Fitting a nanobody to a helical face of response regulator MprA

A binder that covers a mixed surface has two chemical tasks: it must shield nonpolar side chains from water, and it must leave nearby charges either solvated or paired. The site considered here, on the response regulator MprA from Rosistilla, poses both. It is mostly helical, with leucine, valine, methionine and tryptophan lying alongside lysine, arginine and glutamate. All structures and effects described here are computed predictions, and none comes from a binding experiment.

The target sequence, which may be a single domain of the protein, is: MFDDIDRDIDPKPNNVPTILIADDDRDLVAAMTRRITHLGFRVTIAHDALSALVLIKRDRPDMIVLDIHMPAGNGMCVLEMLRSEWAWSRIPVVVVSGAATAPMIQRVRDDNAHFVPKSTGMWPKLQHHITQTLAPPMPEPVTV

The starting nanobody is: EVQLVESGGGLVQAGGSLRLSCVASGIIPSNSIMAWYRQPPGNERDWVATIYLSATLSADSVKGRFTVSRDNAKNTLYLQMNSLEPEDTATYYCWDDSLNIWGQGTLVTVSS

The predicted pose of the binder on its target:
Amino acid sequence: MFDDIDRDIDPKPNNVPTILIADDDRDLVAAMTRRITHLGFRVTIAHDALSALVLIKRDRPDMIVLDIHMPAGNGMCVLEMLRSEWAWSRIPVVVVSGAATAPMIQRVRDDNAHFVPKSTGMWPKLQHHITQTLAPPMPEPVTV
Amino acid sequence: EVQLVESGGGLVQAGGSLRLSCVASGIIPSNSIMAWYRQPPGNERDWVATIYLSATLSADSVKGRFTVSRDNAKNTLYLQMNSLEPEDTATYYCWDDSLNIWGQGTLVTVSS
């Protein structure tokens, strides 16, 4: 846990949105990070609920990909806390889970978050939400 | 130098209650994230509960039994522990994110 906090967080560039991935599955996080950075976004990573809160406080992300089933089952509590705090209540959230029940999915939607199952087709669904929510960064030479 | 000092640990019977205190020797920003951790004998340090402003998080293993709270006027973080179980036996530490400091710990022993 503390190794995840020790990494310095670079100030984000004005035009490059940052996505926080909060998930304890290190292989999945690595795969998501590679794909998200390929789209041109910056990524910050937390492997538990406290690390996620510390990162959100230090550098408000433009979007959060949040695992419900982090250690101690804290993902729903994190979402509820984000929605109760004025400074964080509008951050777009996509919740990912491999074992969500229908009531849990409904609670996610009631808290203004999207749900994506951890399954074979996860990445296209997650990419869809990312690109619908965040404008991709413009490469500097693109405009002319 | 700001120090965190835990107190209130001790021996308690299963089903009993304890209240831990963590007092800061100087000013902790009111918007600090503060947390309790515990280290059971022979095991790694585990997260227990976190408070930020009025909002709290707790580990599933203590949810409904432990309550974290903070009194900024007294520079004190509290952990109210109810319905204690032998598995709660550990050294309890408090932590502050803004100063990145730990307390020295207070031992809680829950006997059956």

Residues are numbered sequentially along each chain, without an antibody numbering scheme. In the starting model, the binder's Ile33 in CDR1 rests on target Leu53, Val54 and Lys57. CDR2 covers target Met81 and Trp88, CDR3 makes polar contacts with target Lys57, and binder Tyr37, Thr50 and Trp95 gather around target Leu50. Each mutant carries one replacement and is compared with the template, meaning the best design so far.

1. Leucine in place of Ala55, in the binder's CDR2, leaves predicted binding about the same. Alanine already lies against target Met81, and the larger leucine finds no additional partner. A salt bridge appears elsewhere, between binder Asp97 and target Arg58, without evident benefit. The starting design remains the template.

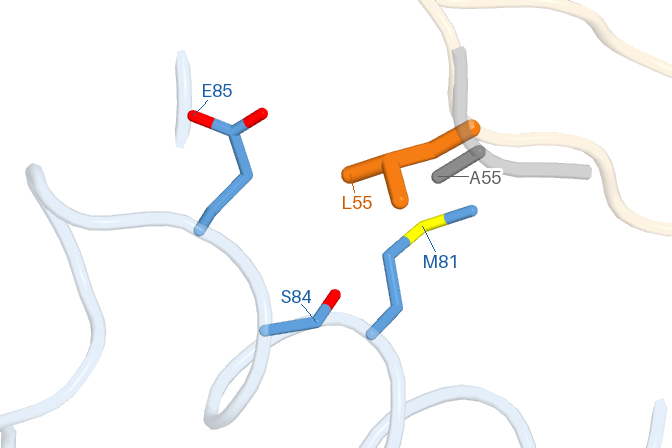
Leucine (orange) in place of binder Ala55 (gray), with target Met81, Ser84 and Glu85 in blue. Each close-up shows one of several predicted models, with close polar atoms joined by dashes; the text counts only contacts that most of the models share.

2. Aspartate in place of Ala35, in CDR1, is predicted to impair binding severely. The alanine only grazes target Leu50, and with aspartate the nanobody can no longer be placed reliably on the target. There are thus no new contacts to interpret, but a likely cause is the cost of stripping water from a carboxylate beside a nonpolar side chain. Alanine stays.

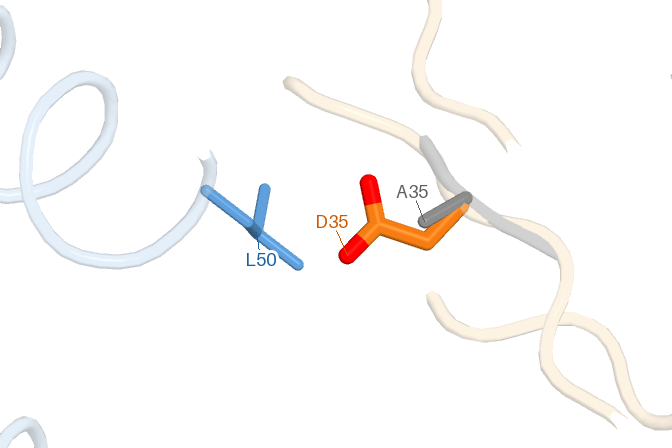
Aspartate in place of binder Ala35, laid onto the template's pose, with target Leu50.

3. With phenylalanine in place of Tyr52, in CDR2, predicted binding is essentially unchanged. Tyrosine lies against target Lys57 and Trp88, whereas phenylalanine keeps Trp88 and exchanges Lys57 for Glu85. The hydroxyl seems dispensable in this setting, but removing it earns nothing, and the template keeps tyrosine.

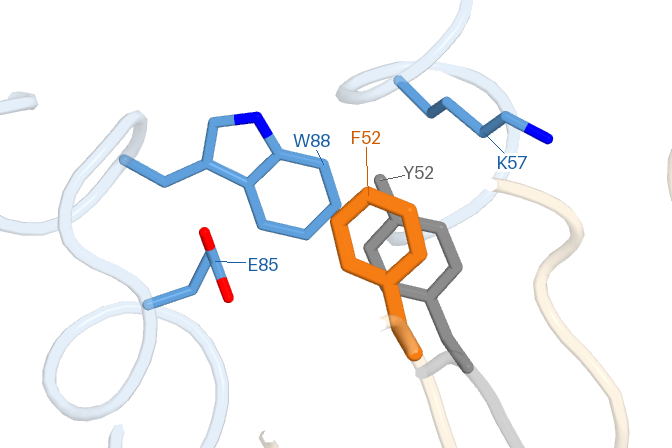
Phenylalanine in place of binder Tyr52, with target Lys57, Glu85 and Trp88.

4. Serine in place of Thr56, also in CDR2, makes no appreciable difference to predicted binding. Both residues make only glancing contact with target Met81, so the methyl group that distinguishes them probably does little at the interface. The template is unchanged.

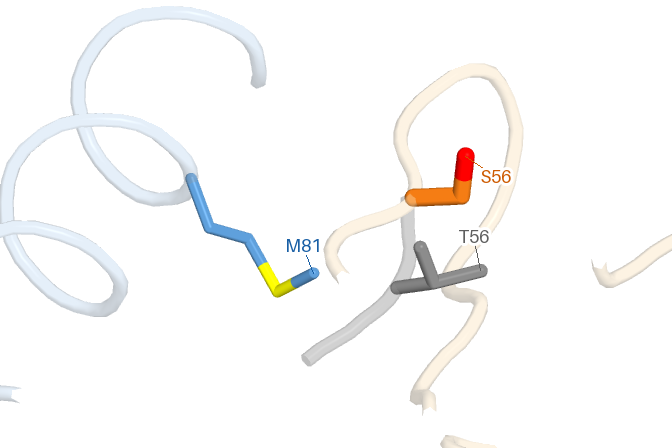
Serine in place of binder Thr56, with target Met81.

5. Threonine in place of Ser58, further along CDR2, is predicted to neither improve nor impair binding. Serine has no consistent target partner in this template, and threonine just brushes target Ala72. Elsewhere, binder Leu57 gains contact with target Ala49 while binder Trp95 loses target Leu50, shifts that may offset each other. Serine is retained.

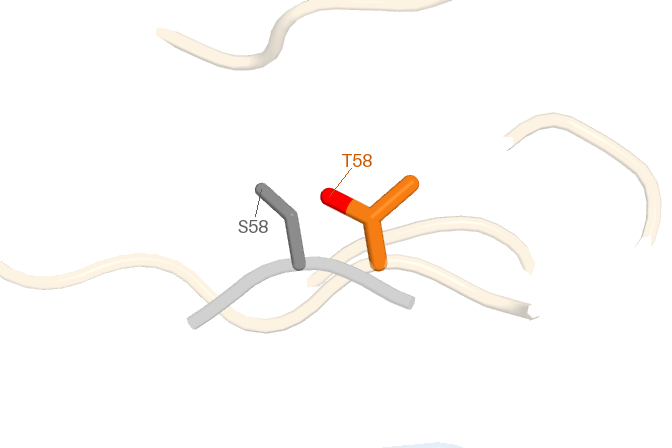
Threonine in place of binder Ser58, with no target residue near enough to be drawn.

6. Asparagine in place of Asp97, in CDR3, greatly impairs predicted binding. Aspartate forms a salt bridge with target Lys57, while the mutant has no trustworthy bound arrangement. Because asparagine is nearly the same size and shape but neutral, the comparison points to the negative charge as the property that matters. The template keeps Asp97.

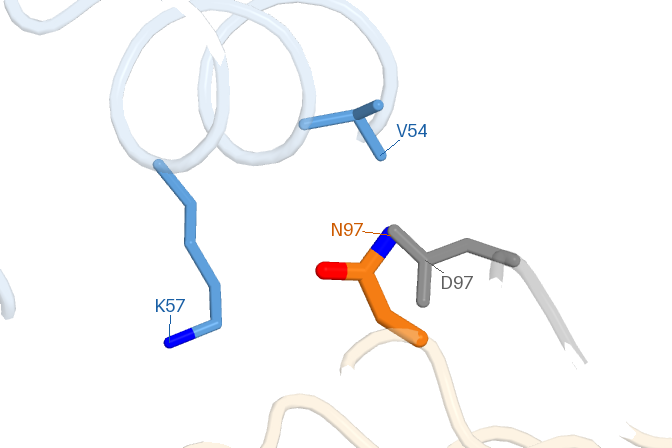
Asparagine in place of binder Asp97, with target Val54 and Lys57.

7. Histidine in place of Ala55, in CDR2, is predicted to improve binding. It preserves the contact with target Met81 and adds a hydrogen bond to target Ser84. New packing also appears between binder Tyr52 and target Leu53, binder Leu57 and target Ala49, and binder Asp97 and target Val54. Since leucine gives no gain here, the advantage plausibly comes from a ring that can both pack and hydrogen-bond, and not from bulk alone. This mutant becomes the template.

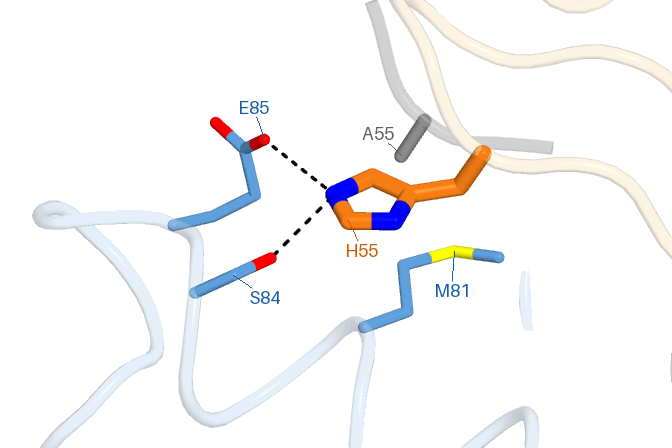
Histidine in place of binder Ala55, with target Met81, Ser84 and Glu85.

8. Lysine in place of the binder's Leu53, in CDR2, improves predicted binding. Leucine scarcely reaches target Glu85, but lysine lies along it and forms a salt bridge. Lysine suits such a partner because its methylene chain can pack while its terminal amine pairs with the carboxylate. Although binder Tyr52 loses its contact with the target's Leu53, the mutant is carried forward, giving a template with Lys53 and His55.

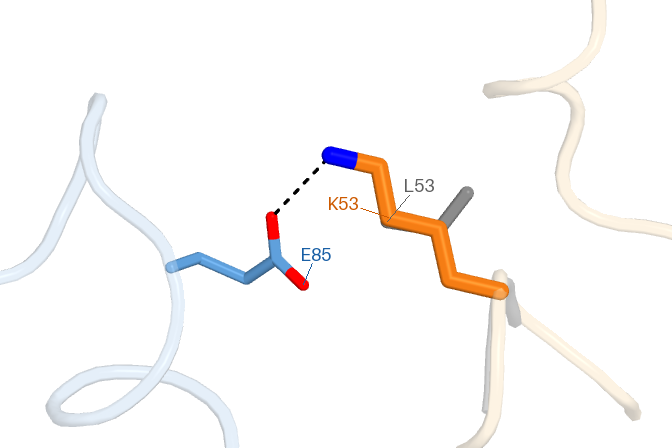
Lysine in place of binder Leu53, with target Glu85.

9. Phenylalanine in place of Tyr52, now beside binder Lys53 and His55, is predicted to improve binding. In this template tyrosine contacts target Lys57, Met81, Glu85 and Trp88. Phenylalanine trades Lys57 for the target's Leu53 and keeps the rest, a more nonpolar setting that should suit a ring with no hydroxyl. Contacts of binder Leu57 with target Cys77 and binder Trp95 with target Val54 are lost. The same replacement is neutral in mutant 3, so its value appears to depend on the altered neighbours, though their separate roles are not resolved. Phe52 joins the template.

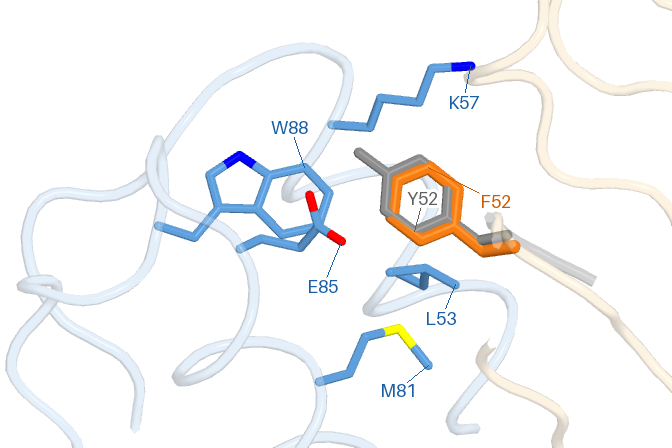
Phenylalanine in place of binder Tyr52, with target Leu53, Lys57, Met81, Glu85 and Trp88.

10. For glycine in place of Asp97, in CDR3, the prediction is sharply impaired binding. The salt bridge to target Lys57 disappears, and glycine makes no lasting contact of its own. The losses spread: binder Asn31 gives up its backbone hydrogen bond to that lysine, and target Asn74 loses both packing from binder Leu57 and a backbone hydrogen bond from binder Ser58. Together with mutant 6, this suggests that the aspartate helps position the whole nanobody, and it stays.

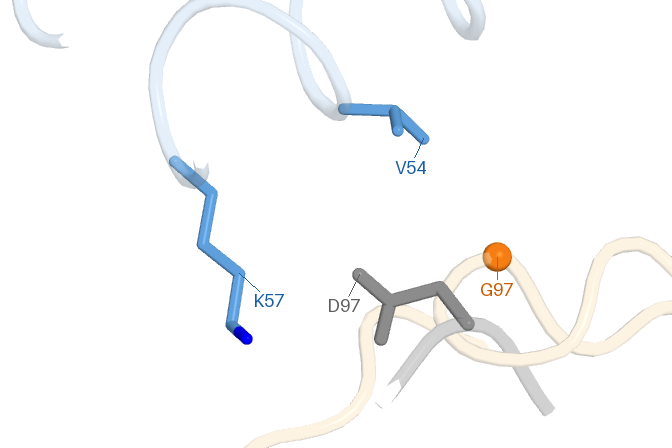
Glycine in place of binder Asp97, with target Val54 and Lys57.

11. Glycine in place of Ile33, in CDR1, is predicted to impair binding by a wide margin. Isoleucine spans target Leu53, Val54 and Lys57, and without it the position of the nanobody becomes uncertain. Removing the side chain probably leaves a gap over the target helix, and glycine may also loosen the loop. Ile33 is kept.

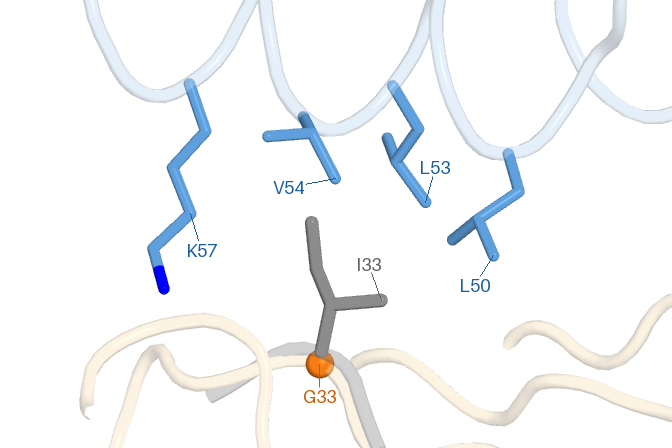
Glycine in place of binder Ile33, laid onto the template's pose, with target Leu50, Leu53, Val54 and Lys57.

12. Aspartate in place of Asn31, in CDR1, has little effect on predicted binding. Asparagine hydrogen-bonds to target Lys57 through its backbone, whereas aspartate, despite its charge, only skims that lysine. Binder Asp97 moves its salt bridge from target Lys57 to Arg58 and gains contact with Val54, while binder Phe52 picks up Lys57. The extra acid seems to rearrange the pairings with no net gain, so the template stands.

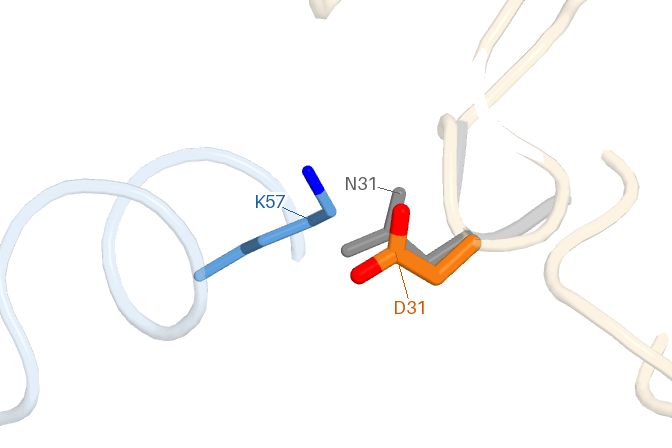
Aspartate in place of binder Asn31, with target Lys57.

13. Leucine in place of Lys53, which restores the binder's original CDR2 residue, is predicted to impair binding. The salt bridge and packing with target Glu85 dwindle to a marginal contact, and binder Phe52 shifts from target Glu85 to Lys57. This agrees with mutant 8 and shows that the preference for lysine holds with either aromatic residue at binder position 52. Lysine remains.

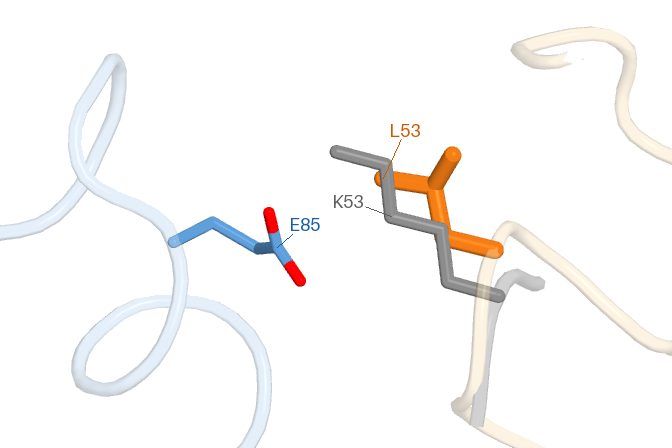
Leucine in place of binder Lys53, with target Glu85.

14. With isoleucine in place of Ser32, in CDR1, predicted binding is impaired. Neither residue does more than graze target Lys57, so the direct contacts do not explain the result. Binder Ser98 loses its hydrogen bond to that lysine, while binder Phe52, Leu57 and Trp95 gain contact with target Lys57, Cys77 and Val54, respectively. The bulky side chain may disturb nearby polar interactions by more than the added packing repays. The mutant is set aside.

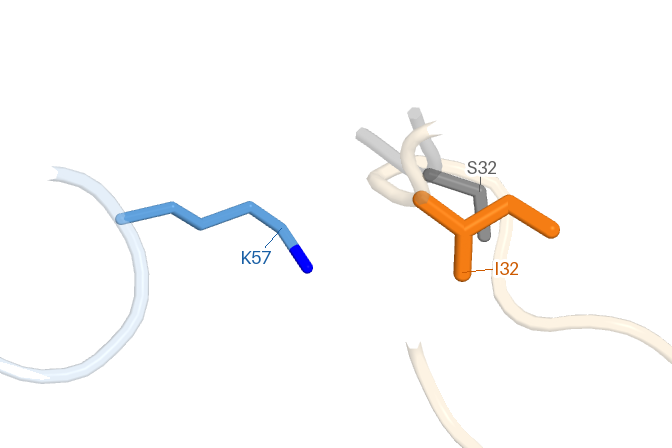
Isoleucine in place of binder Ser32, with target Lys57.

15. Histidine in place of Phe52, in CDR2, is predicted to impair binding. Phenylalanine touches target Leu53, Met81, Glu85 and Trp88, of which histidine retains only Trp88. Binder Leu57 gains contact with target Leu53 and Cys77, evidently without making up the difference. A smaller, more polar ring seems to fill this largely nonpolar spot less well, and Phe52 stays.

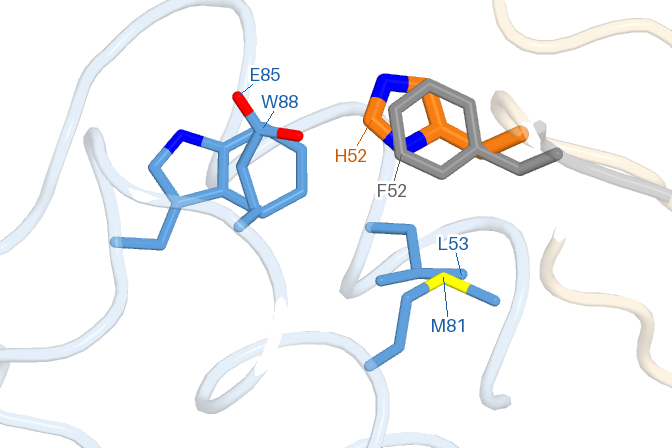
Histidine in place of binder Phe52, with target Leu53, Met81, Glu85 and Trp88.

16. Arginine in place of Ser98, in CDR3, impairs binding in the prediction. Serine hydrogen-bonds to target Lys57, whereas arginine brings a positive charge close to the lysine's own. Repulsion and the lost hydrogen bond are the likely costs, and renewed contact between binder Trp95 and target Val54 does not rescue the mutant. The template keeps serine.

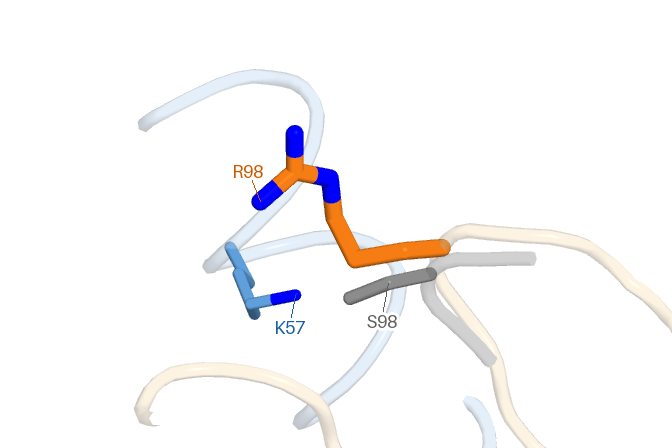
Arginine in place of binder Ser98, with target Lys57.

17. Alanine in place of Ser32, in CDR1, is predicted to leave binding much as it is. Like serine, it sits at the fringe of target Lys57. Read alongside mutant 14, this suggests that small size matters more here than the hydroxyl does. The template does not change.

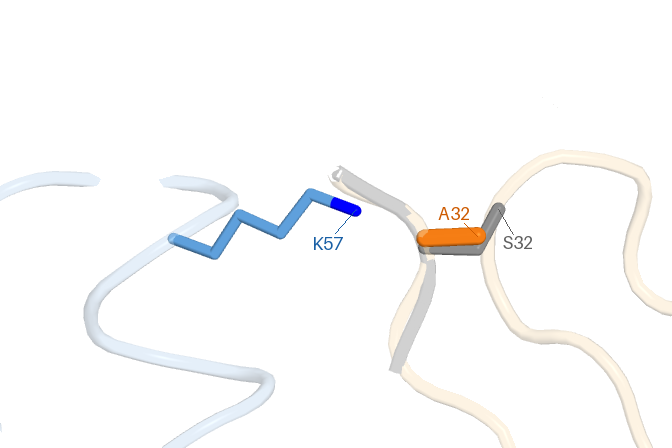
Alanine in place of binder Ser32, with target Lys57.

The best design overall is mutant 9, with phenylalanine in place of Tyr52, lysine in place of Leu53 and histidine in place of Ala55, all in the binder's CDR2. Together these replacements are predicted to improve binding greatly over the starting nanobody, although the modelled interface carries only moderate confidence.

Its sequence is: EVQLVESGGGLVQAGGSLRLSCVASGIIPSNSIMAWYRQPPGNERDWVATIFKSHTLSADSVKGRFTVSRDNAKNTLYLQMNSLEPEDTATYYCWDDSLNIWGQGTLVTVSS

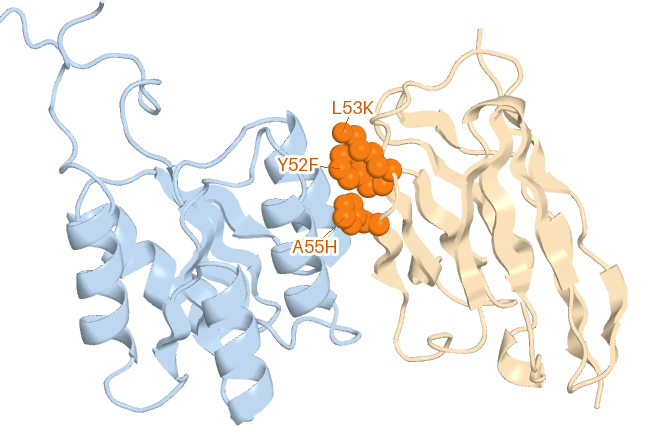
The whole final complex, with the target in pale blue, the binder in pale orange and the replaced side chains Phe52, Lys53 and His55 as orange spheres.

Around target Lys57, the predictions favor a binder that combines nonpolar packing with complementary polar groups. That means a substantial hydrophobic side chain at binder position 33, an acid such as aspartate at 97 and a small hydrogen-bonding residue at 98. Target Leu50 is covered by binder Tyr37, Trp47 and Thr50, though no mutant tests those positions. Across target Met81, Ser84, Glu85 and Trp88, the favored CDR2 has a lysine at 53 to pair with the glutamate, a histidine at 55 that both packs and hydrogen-bonds, and, with those in place, a nonpolar aromatic ring at 52.

The predictions disfavor losing the binder's charge at 97, removing the side chain at 33 or placing an acid at 35 beside target Leu50. Less severe penalties come with a positive charge at 98, a bulky residue at 32 or a small polar ring at 52. Conservative replacements at binder positions 56 and 58, or an extra acid at 31, bring no predicted advantage.